Mutating an antibody against a DUF2007 domain

The surface this antibody covers is made mostly of helices, with adjoining loop and strand residues, and it mixes charged side chains with nonpolar ones. It belongs to a DUF2007 domain-containing protein from an unclassified Ammoniphilus.

Target sequence: MLQRLWQKWDWDSSRLWCIIYIDSNTFRRDRVGEILRDAGVLVKSSEEHLFVTQEQYDQALVVLKHHGY

Starting antibody Fv: VH: QVQLVQSGAEVKKPGESLKISCKGSGYTFDLKNVGWVRQKPGKGLEWVGIIFLITNVKRYSPSFQGLVTFSADKSSSTAYLQWSSLQASDTAIYYCARLDLRPPFKGLDVWGQGTTVTVSS VL: QSVLTQPPSASGTPGQRVTISCSGGSSKIGSFYFNWYQQLPATAPKLLIYNNNQRPSGVSDRFSGSKSGTSASLAISGLQSVDEADYFCAALDIEEIYTLFGGGTKLTVL

Co-folded model of the target and the binder:
Amino acid sequence: MLQRLWQKWDWDSSRLWCIIYIDSNTFRRDRVGEILRDAGVLVKSSEEHLFVTQEQYDQALVVLKHHGY
Amino acid sequence: QVQLVQSGAEVKKPGESLKISCKGSGYTFDLKNVGWVRQKPGKGLEWVGIIFLITNVKRYSPSFQGLVTFSADKSSSTAYLQWSSLQASDTAIYYCARLDLRPPFKGLDVWGQGTTVTVSS
Amino acid sequence: QSVLTQPPSASGTPGQRVTISCSGGSSKIGSFYFNWYQQLPATAPKLLIYNNNQRPSGVSDRFSGSKSGTSASLAISGLQSVDEADYFCAALDIEEIYTLFGGGTKLTVL
């Protein structure tokens, strides 16, 4: 029970994931993901959200600001 | 006109340090990524890892974690691969290549000529 | 062992069509992007095919690539003696940011 709940809330048990970007438009969300990944930021997508690791959150914000987000 | 030019061949003894270079030209170096690939004599290609120049993020293949270090000097458009203590098993050709992770996903699209590293007593 | 499996050798005669297979061992490879590299003796690898089936500028249309699930294939039509080389498949994971290489296939033109 607890092991399944932990897996549901943690896509990778070695990493903590934070929301970086919300957009219902798939095209805009995908463009943001591509920008972040090409800069070396790990990105996961679920529903309308993009997630980055806690370790890279500040770097991700800087990358997005450089691209006008 | 895009090219990557690597430093010349190295002959070293076990335990010595080494830093090899990869200089990019014909493109905006700081906005692209540099991957490193090893090829042991008579063997295939092995992923060493990547440095992302925009963020200075470094990502090593598990086989190389703790064994090598990536760095870059943006002012000279040069990426570096270095060892603190070479071993005979490090004898190989080391390639740098430009990595592109955006559509159309070219991957390792431009390769340097390789740097041959020979480590022997 | 390599996660991407290639035959260690392949052969054909001039003018034939030859294919080189690349089989992934994991279902997650199905979302990866396949590249092919040609390595002539004593030279750096050269990008031959990217994004499963795309040719970069300057690569002959005799070379083509395809992907099916977790497997990829390189085809060489109108085989020529200059095609004698090592051929490596590679799979790019853009989410985890790493590249897998196959073991390579030595192509001989008889």

Every structure and every effect on binding described here is computed, not measured. HC and LC mark the antibody's heavy and light chains, each numbered sequentially, and residues without either label belong to the target. Each step mutates the template, the best design so far. The starting design has no dependable placement on the target.

The first step, HC I54Q + LC Y98F, is predicted to bind more tightly and becomes the template. The antibody now has a defined position, with HC Q54 in CDR-H2 resting against A39 and hydrogen bonding to H67, which an isoleucine side chain cannot do. LC F98 in CDR-L3 makes no lasting contact. The glutamine is the likelier contributor, but the pair is not separated.

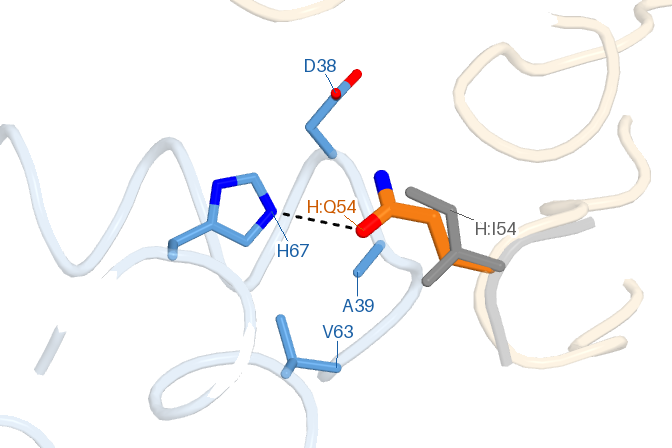
HC I54Q near target D38, A39, V63 and H67, with the old side chain gray, the new one orange and target residues blue. The close-ups each come from a single predicted structure, whose polar contacts are dashed; a bond that most other predictions lack is treated as absent in the text.

HC N33D + HC D100N is predicted to bind much more weakly, and its placement becomes uncertain. In the template, HC N33 in CDR-H1 hydrogen bonds to both the side chain and backbone of D38. Aspartate cannot donate those bonds and brings a repelling charge, which may outweigh removing the acidic HC D100 in CDR-H3 from beside D38.

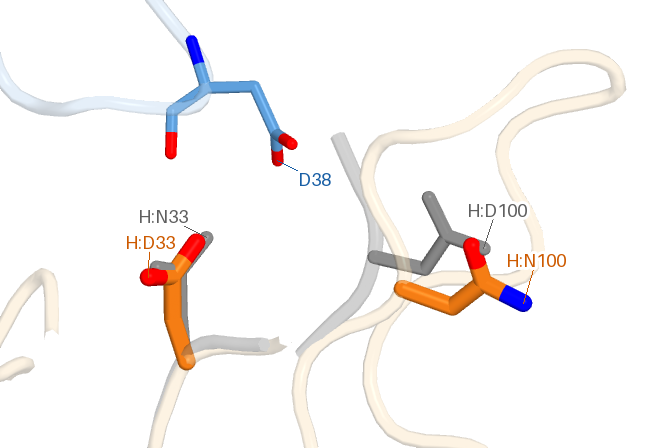
HC N33D + HC D100N beside target D38, overlaid on the template's pose.

With HC N33Y + HC R59S, predicted binding is far weaker, and no reliable pose emerges. HC R59 in CDR-H2 only grazes L42 in the template, so suspicion falls on the tyrosine, probably too large to reproduce the asparagine's bonds to D38.

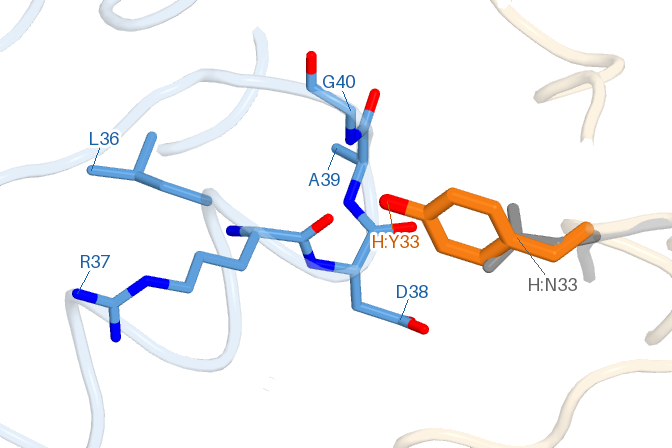
HC N33Y against target L36 through G40, overlaid on the template's pose.

HC Q54F + HC V57T + HC P103N is also predicted to bind much more weakly, with no settled position. Three contacts change together: HC Q54 with A39 and H67, HC V57 in CDR-H2 with G40, and HC P103 in CDR-H3 with E34. No single cause can be assigned.

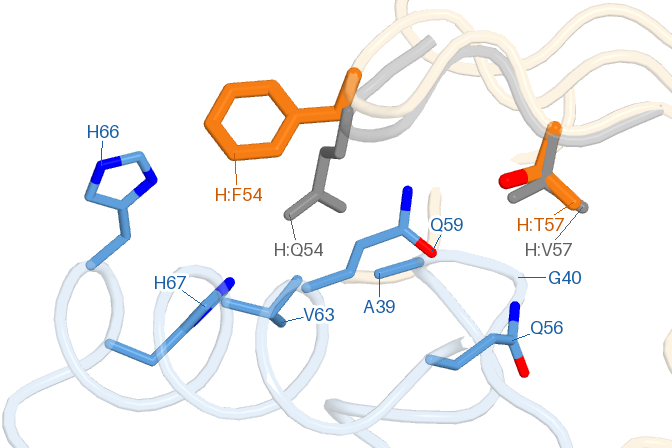
HC Q54F + HC V57T near target A39, G40, Q59 and H67, overlaid on the template's pose.

The next step, LC E96D + LC I97V, is predicted to bind much more tightly and becomes the template. Both CDR-L3 side chains lose one carbon. LC D96 brushes W6, W9 and L42, where glutamate had no steady contact, while LC V97 touches R37 more lightly than isoleucine did. Shorter side chains may let the loop sit better, though such faint contacts do not explain so large a gain.

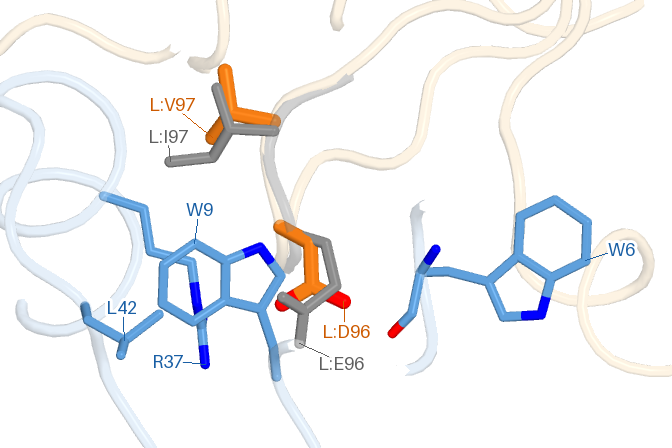
LC E96D + LC I97V near target W6, W9, R37 and L42, with the earlier antibody overlaid on the new pose.

HC Q54I + LC D96E, which restores two original residues, is predicted to bind much more weakly. HC I54 loses the H67 hydrogen bond and the A39 contact, and only skims V63. LC E96 reaches K8 and bonds to the W9 backbone, and LC E95 settles against R37, yet these contacts do not compensate. At least one of the two earlier mutations evidently matters.

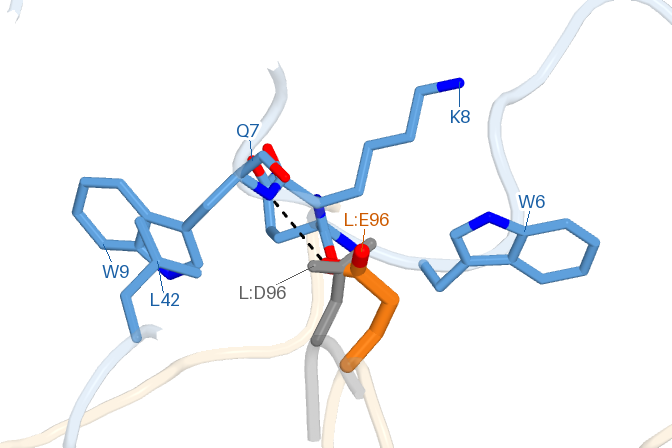
LC D96E beside target W6, Q7, K8, W9 and L42.

LC D93G + LC E95Y + LC L100A leaves predicted binding about the same, and the template stands. Within CDR-L3, LC Y95 lies against W9 and R37, where glutamate only grazed R37, but LC A100 gives up the leucine's contact with W6. LC position 93 has no steady contact either way. Gain and loss may cancel.

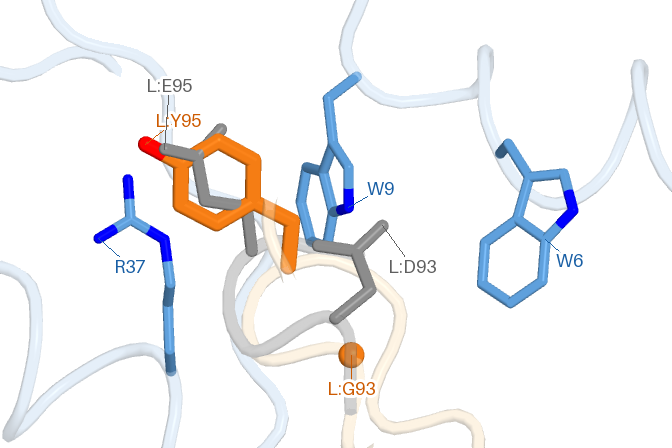
LC E95Y + LC D93G near target W6, W9 and R37.

For HC F52E + HC R59Q, the prediction is much weaker binding, without a trustworthy pose. The template's HC F52 ring in CDR-H2 covers D38, A39 and G40, and HC R59 now hydrogen bonds to the G40 backbone. Glutamate replaces that broad nonpolar face with a negative charge beside D38, and the shorter glutamine may not reach G40.

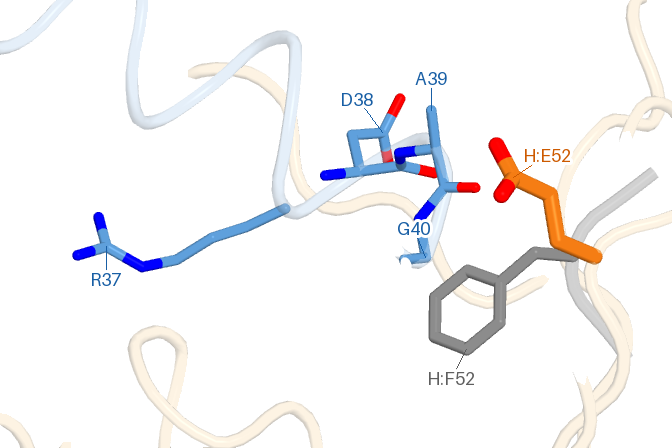
HC F52E against target R37 through G40, overlaid on the template's pose.

HC Q54F + HC R102L is predicted to bind about as tightly as the template and is not kept. HC F54 trades A39 and the H67 bond for contact with V63 and H66, so that bond appears replaceable. HC L102 in CDR-H3 retains the arginine's contacts with E34 and D38, loses I35, and removes a positive charge from near R31.

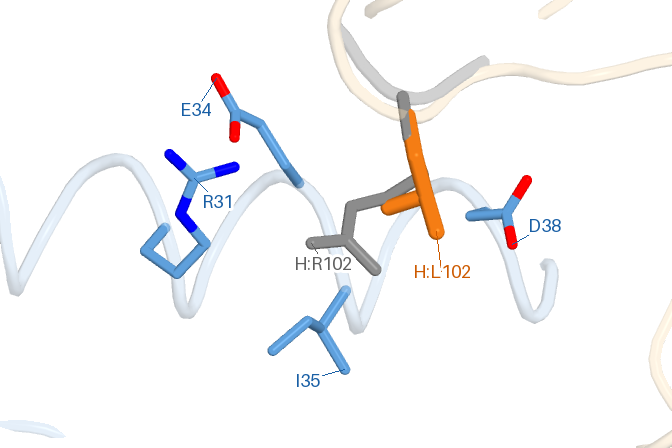
HC R102L among target R31, E34, I35 and D38.

HC N33Y + HC L101R + LC K28F is predicted to bind far more weakly and cannot be placed with confidence. Besides the HC N33 bonds, it puts at risk HC L101 in CDR-H3, which lies on D38 and bonds to it through its own backbone, and LC K28 in CDR-L1, which lies on W6 and bonds to the target backbone there. Any of the three may contribute.

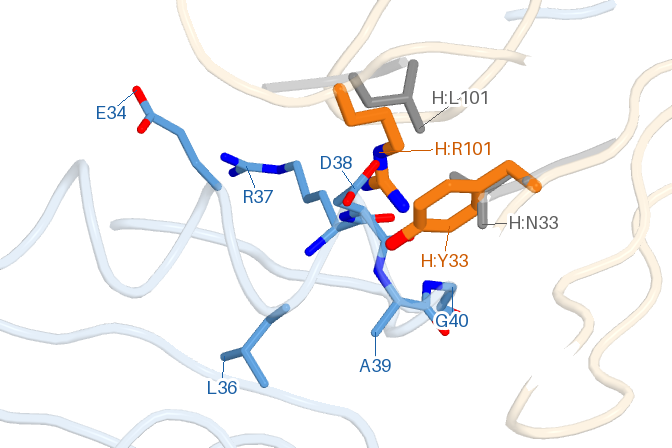
HC L101R + HC N33Y near target E34 and L36 through G40, overlaid on the template's pose.

Much weaker binding is likewise predicted for HC N33K + HC F52S, again with an unresolved pose. Lysine might complement D38 in charge, but it is probably too long to mimic asparagine, and serine removes the ring covering D38 through G40. Fit seems to matter here as well as charge.

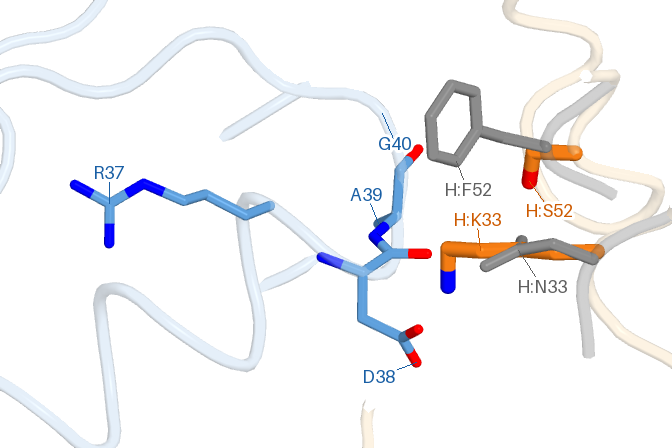
HC F52S + HC N33K against target R37 through G40, overlaid on the template's pose.

HC T55L + HC V57T + LC D96W is predicted to bind more weakly. In CDR-H2, HC L55 still touches A39 and Q59 and adds V63, but loses the threonine's hydrogen bonds to the A39 backbone and to Q59. HC T57 only brushes G40 and its neighbors, while HC F52 leaves D38 and HC Q54 loses its H67 bond. New nonpolar contacts, LC W96 with W9 and L42 and LC V3 with M1, apparently cannot repay this loosening.

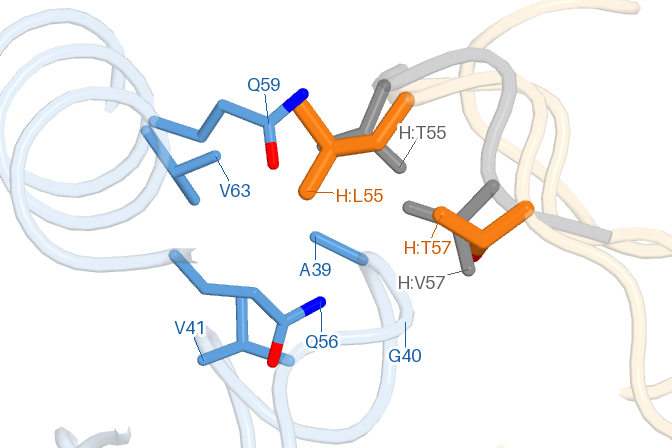
HC T55L + HC V57T near target A39, G40, V41, Q56, Q59 and V63.

The combination HC V57H + HC P103N + LC I94E is predicted to bind much more weakly. HC H57 keeps G40 and adds hydrogen bonds to Q56 and Q59, and HC N103 gains a backbone bond to E34, although the HC Q54 bond to H67 disappears. LC position 94 in CDR-L3 grazes R37 as before. The contacts explain little, but HC P103N has now appeared in two large losses.

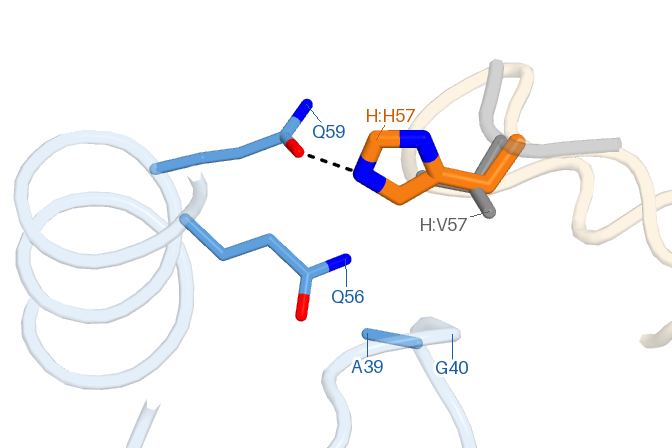
HC V57H beside target A39, G40, Q56 and Q59.

With HC T55R + HC R59F, the antibody is predicted to bind far more weakly and has no dependable pose. Both residues replaced donate hydrogen bonds to the target backbone, HC T55 at A39 and HC R59 at G40. Arginine is probably too bulky for the threonine's place, and phenylalanine has no side-chain donor.

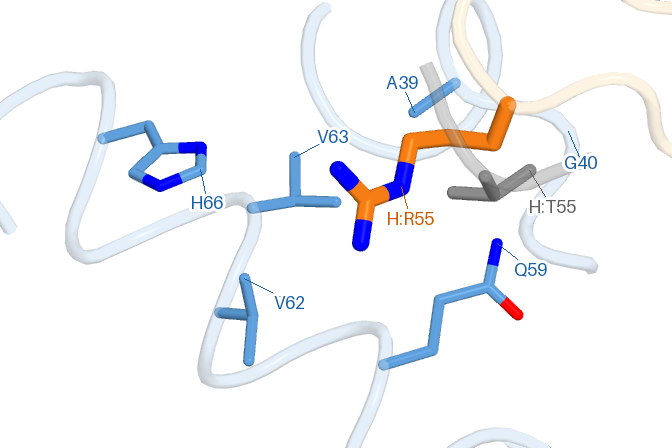
HC T55R near target A39, G40, Q59, V63 and H66, overlaid on the template's pose.

HC V57N + HC L101Y + LC S26N makes essentially no difference to predicted binding and is set aside. HC N57 adds hydrogen bonds to Q59 and the backbone of A39 and G40. HC Y101 keeps the backbone bond to D38 but loses the leucine's close fit, and LC N26 in CDR-L1 touches W6 as serine did. LC V97 and LC F98 also gain contact with R37 and W9, respectively. More contacts need not mean a better design.

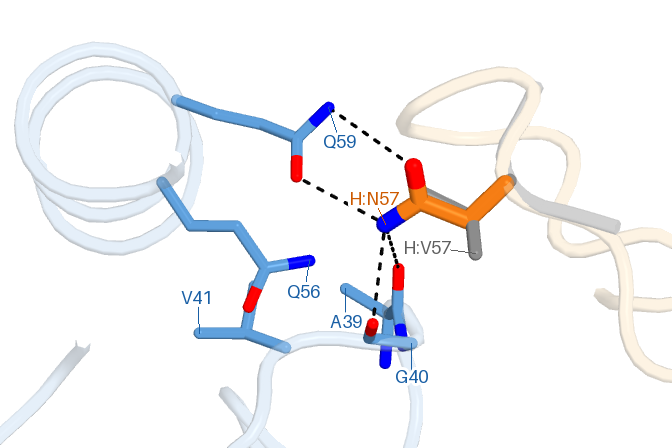
HC V57N beside target A39, G40, V41, Q56 and Q59.

HC V57I + HC P103F is predicted to bind more tightly and becomes the template. HC I57 keeps G40 and reaches Q59, plausibly through its extra carbon, and LC L100 gains contact with L2. HC F103 exchanges the proline's contact with E34 for a backbone hydrogen bond. Asparagine made that bond too, so the bond alone is unlikely to explain the gain.

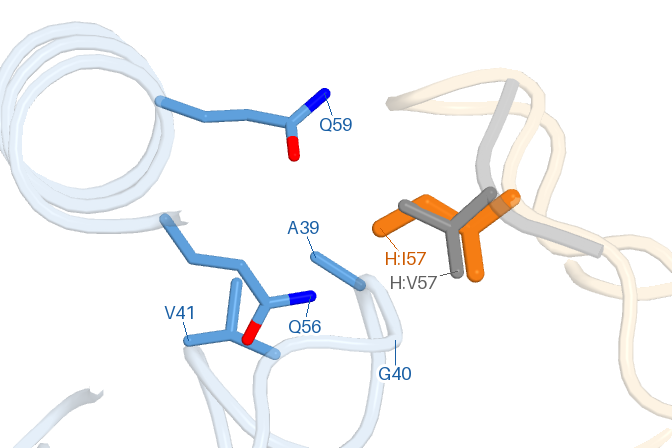
HC V57I beside target A39, G40, V41, Q56 and Q59.

Tighter binding is predicted for HC L53F + HC D100N + LC L100P, which becomes the template. HC position 53 in CDR-H2 has no steady contact before or after. HC N100 removes a negative charge from near D38, and LC P100 rests on W9, whereas leucine touched L2. The whole pose shifts: HC N33 and HC F52 leave D38, HC K32 meets it, HC L101 contacts R37, and HC R59 approaches the similarly charged R15. The gain may belong to this rearrangement. It also suggests that HC N33D caused the earlier loss with HC D100N.

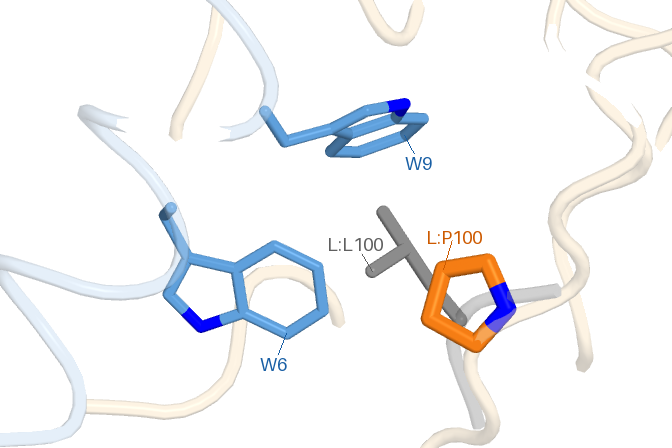
LC L100P near target W6 and W9, with the earlier antibody overlaid on the new pose.

This design is the best overall, with a confidently modelled interface and much tighter predicted binding than the start. It carries HC L53F + I54Q + V57I + D100N + P103F and LC E96D + I97V + Y98F + L100P.

Final design: VH: QVQLVQSGAEVKKPGESLKISCKGSGYTFDLKNVGWVRQKPGKGLEWVGIIFFQTNIKRYSPSFQGLVTFSADKSSSTAYLQWSSLQASDTAIYYCARLNLRFPFKGLDVWGQGTTVTVSS VL: QSVLTQPPSASGTPGQRVTISCSGGSSKIGSFYFNWYQQLPATAPKLLIYNNNQRPSGVSDRFSGSKSGTSASLAISGLQSVDEADYFCAALDIEDVFTPFGGGTKLTVL

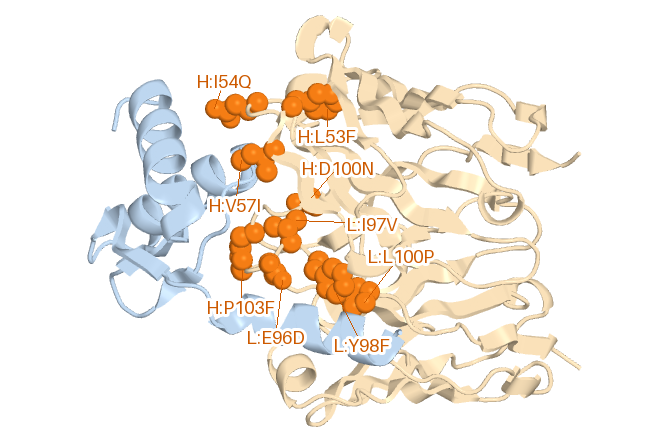
The whole final complex, with the target pale blue, the antibody pale orange and side chains that differ from the start as orange spheres.

The predictions favor a binder that covers three patches. At A39 and G40, they favor an aromatic ring at HC 52, a small hydrogen bond donor at HC 55 and a branched nonpolar side chain at HC 57. Glutamine suits HC 54, though phenylalanine can be tolerated. Along the helix bearing E34, R37 and D38, HC R102 forms salt bridges to both acids, although a leucine variant fared similarly, and HC L101, HC F105 and LC I94 lie against R37. Around W9, the light chain supplies nonpolar surface from LC K28, I29, F32, F98 and P100 and hydrogen bonds from LC D93 and D96, with the short acid LC D96 also pairing with R15.

The predictions disfavor acidic residues facing D38, bulky ones at HC 55 and asparagine at HC 103. They also argue for keeping HC N33, F52 and R59, since every variant replacing one of them lost its pose, even though HC N33 no longer bonds to D38 in the final model. Because the mutations came in groups, these preferences remain inferences.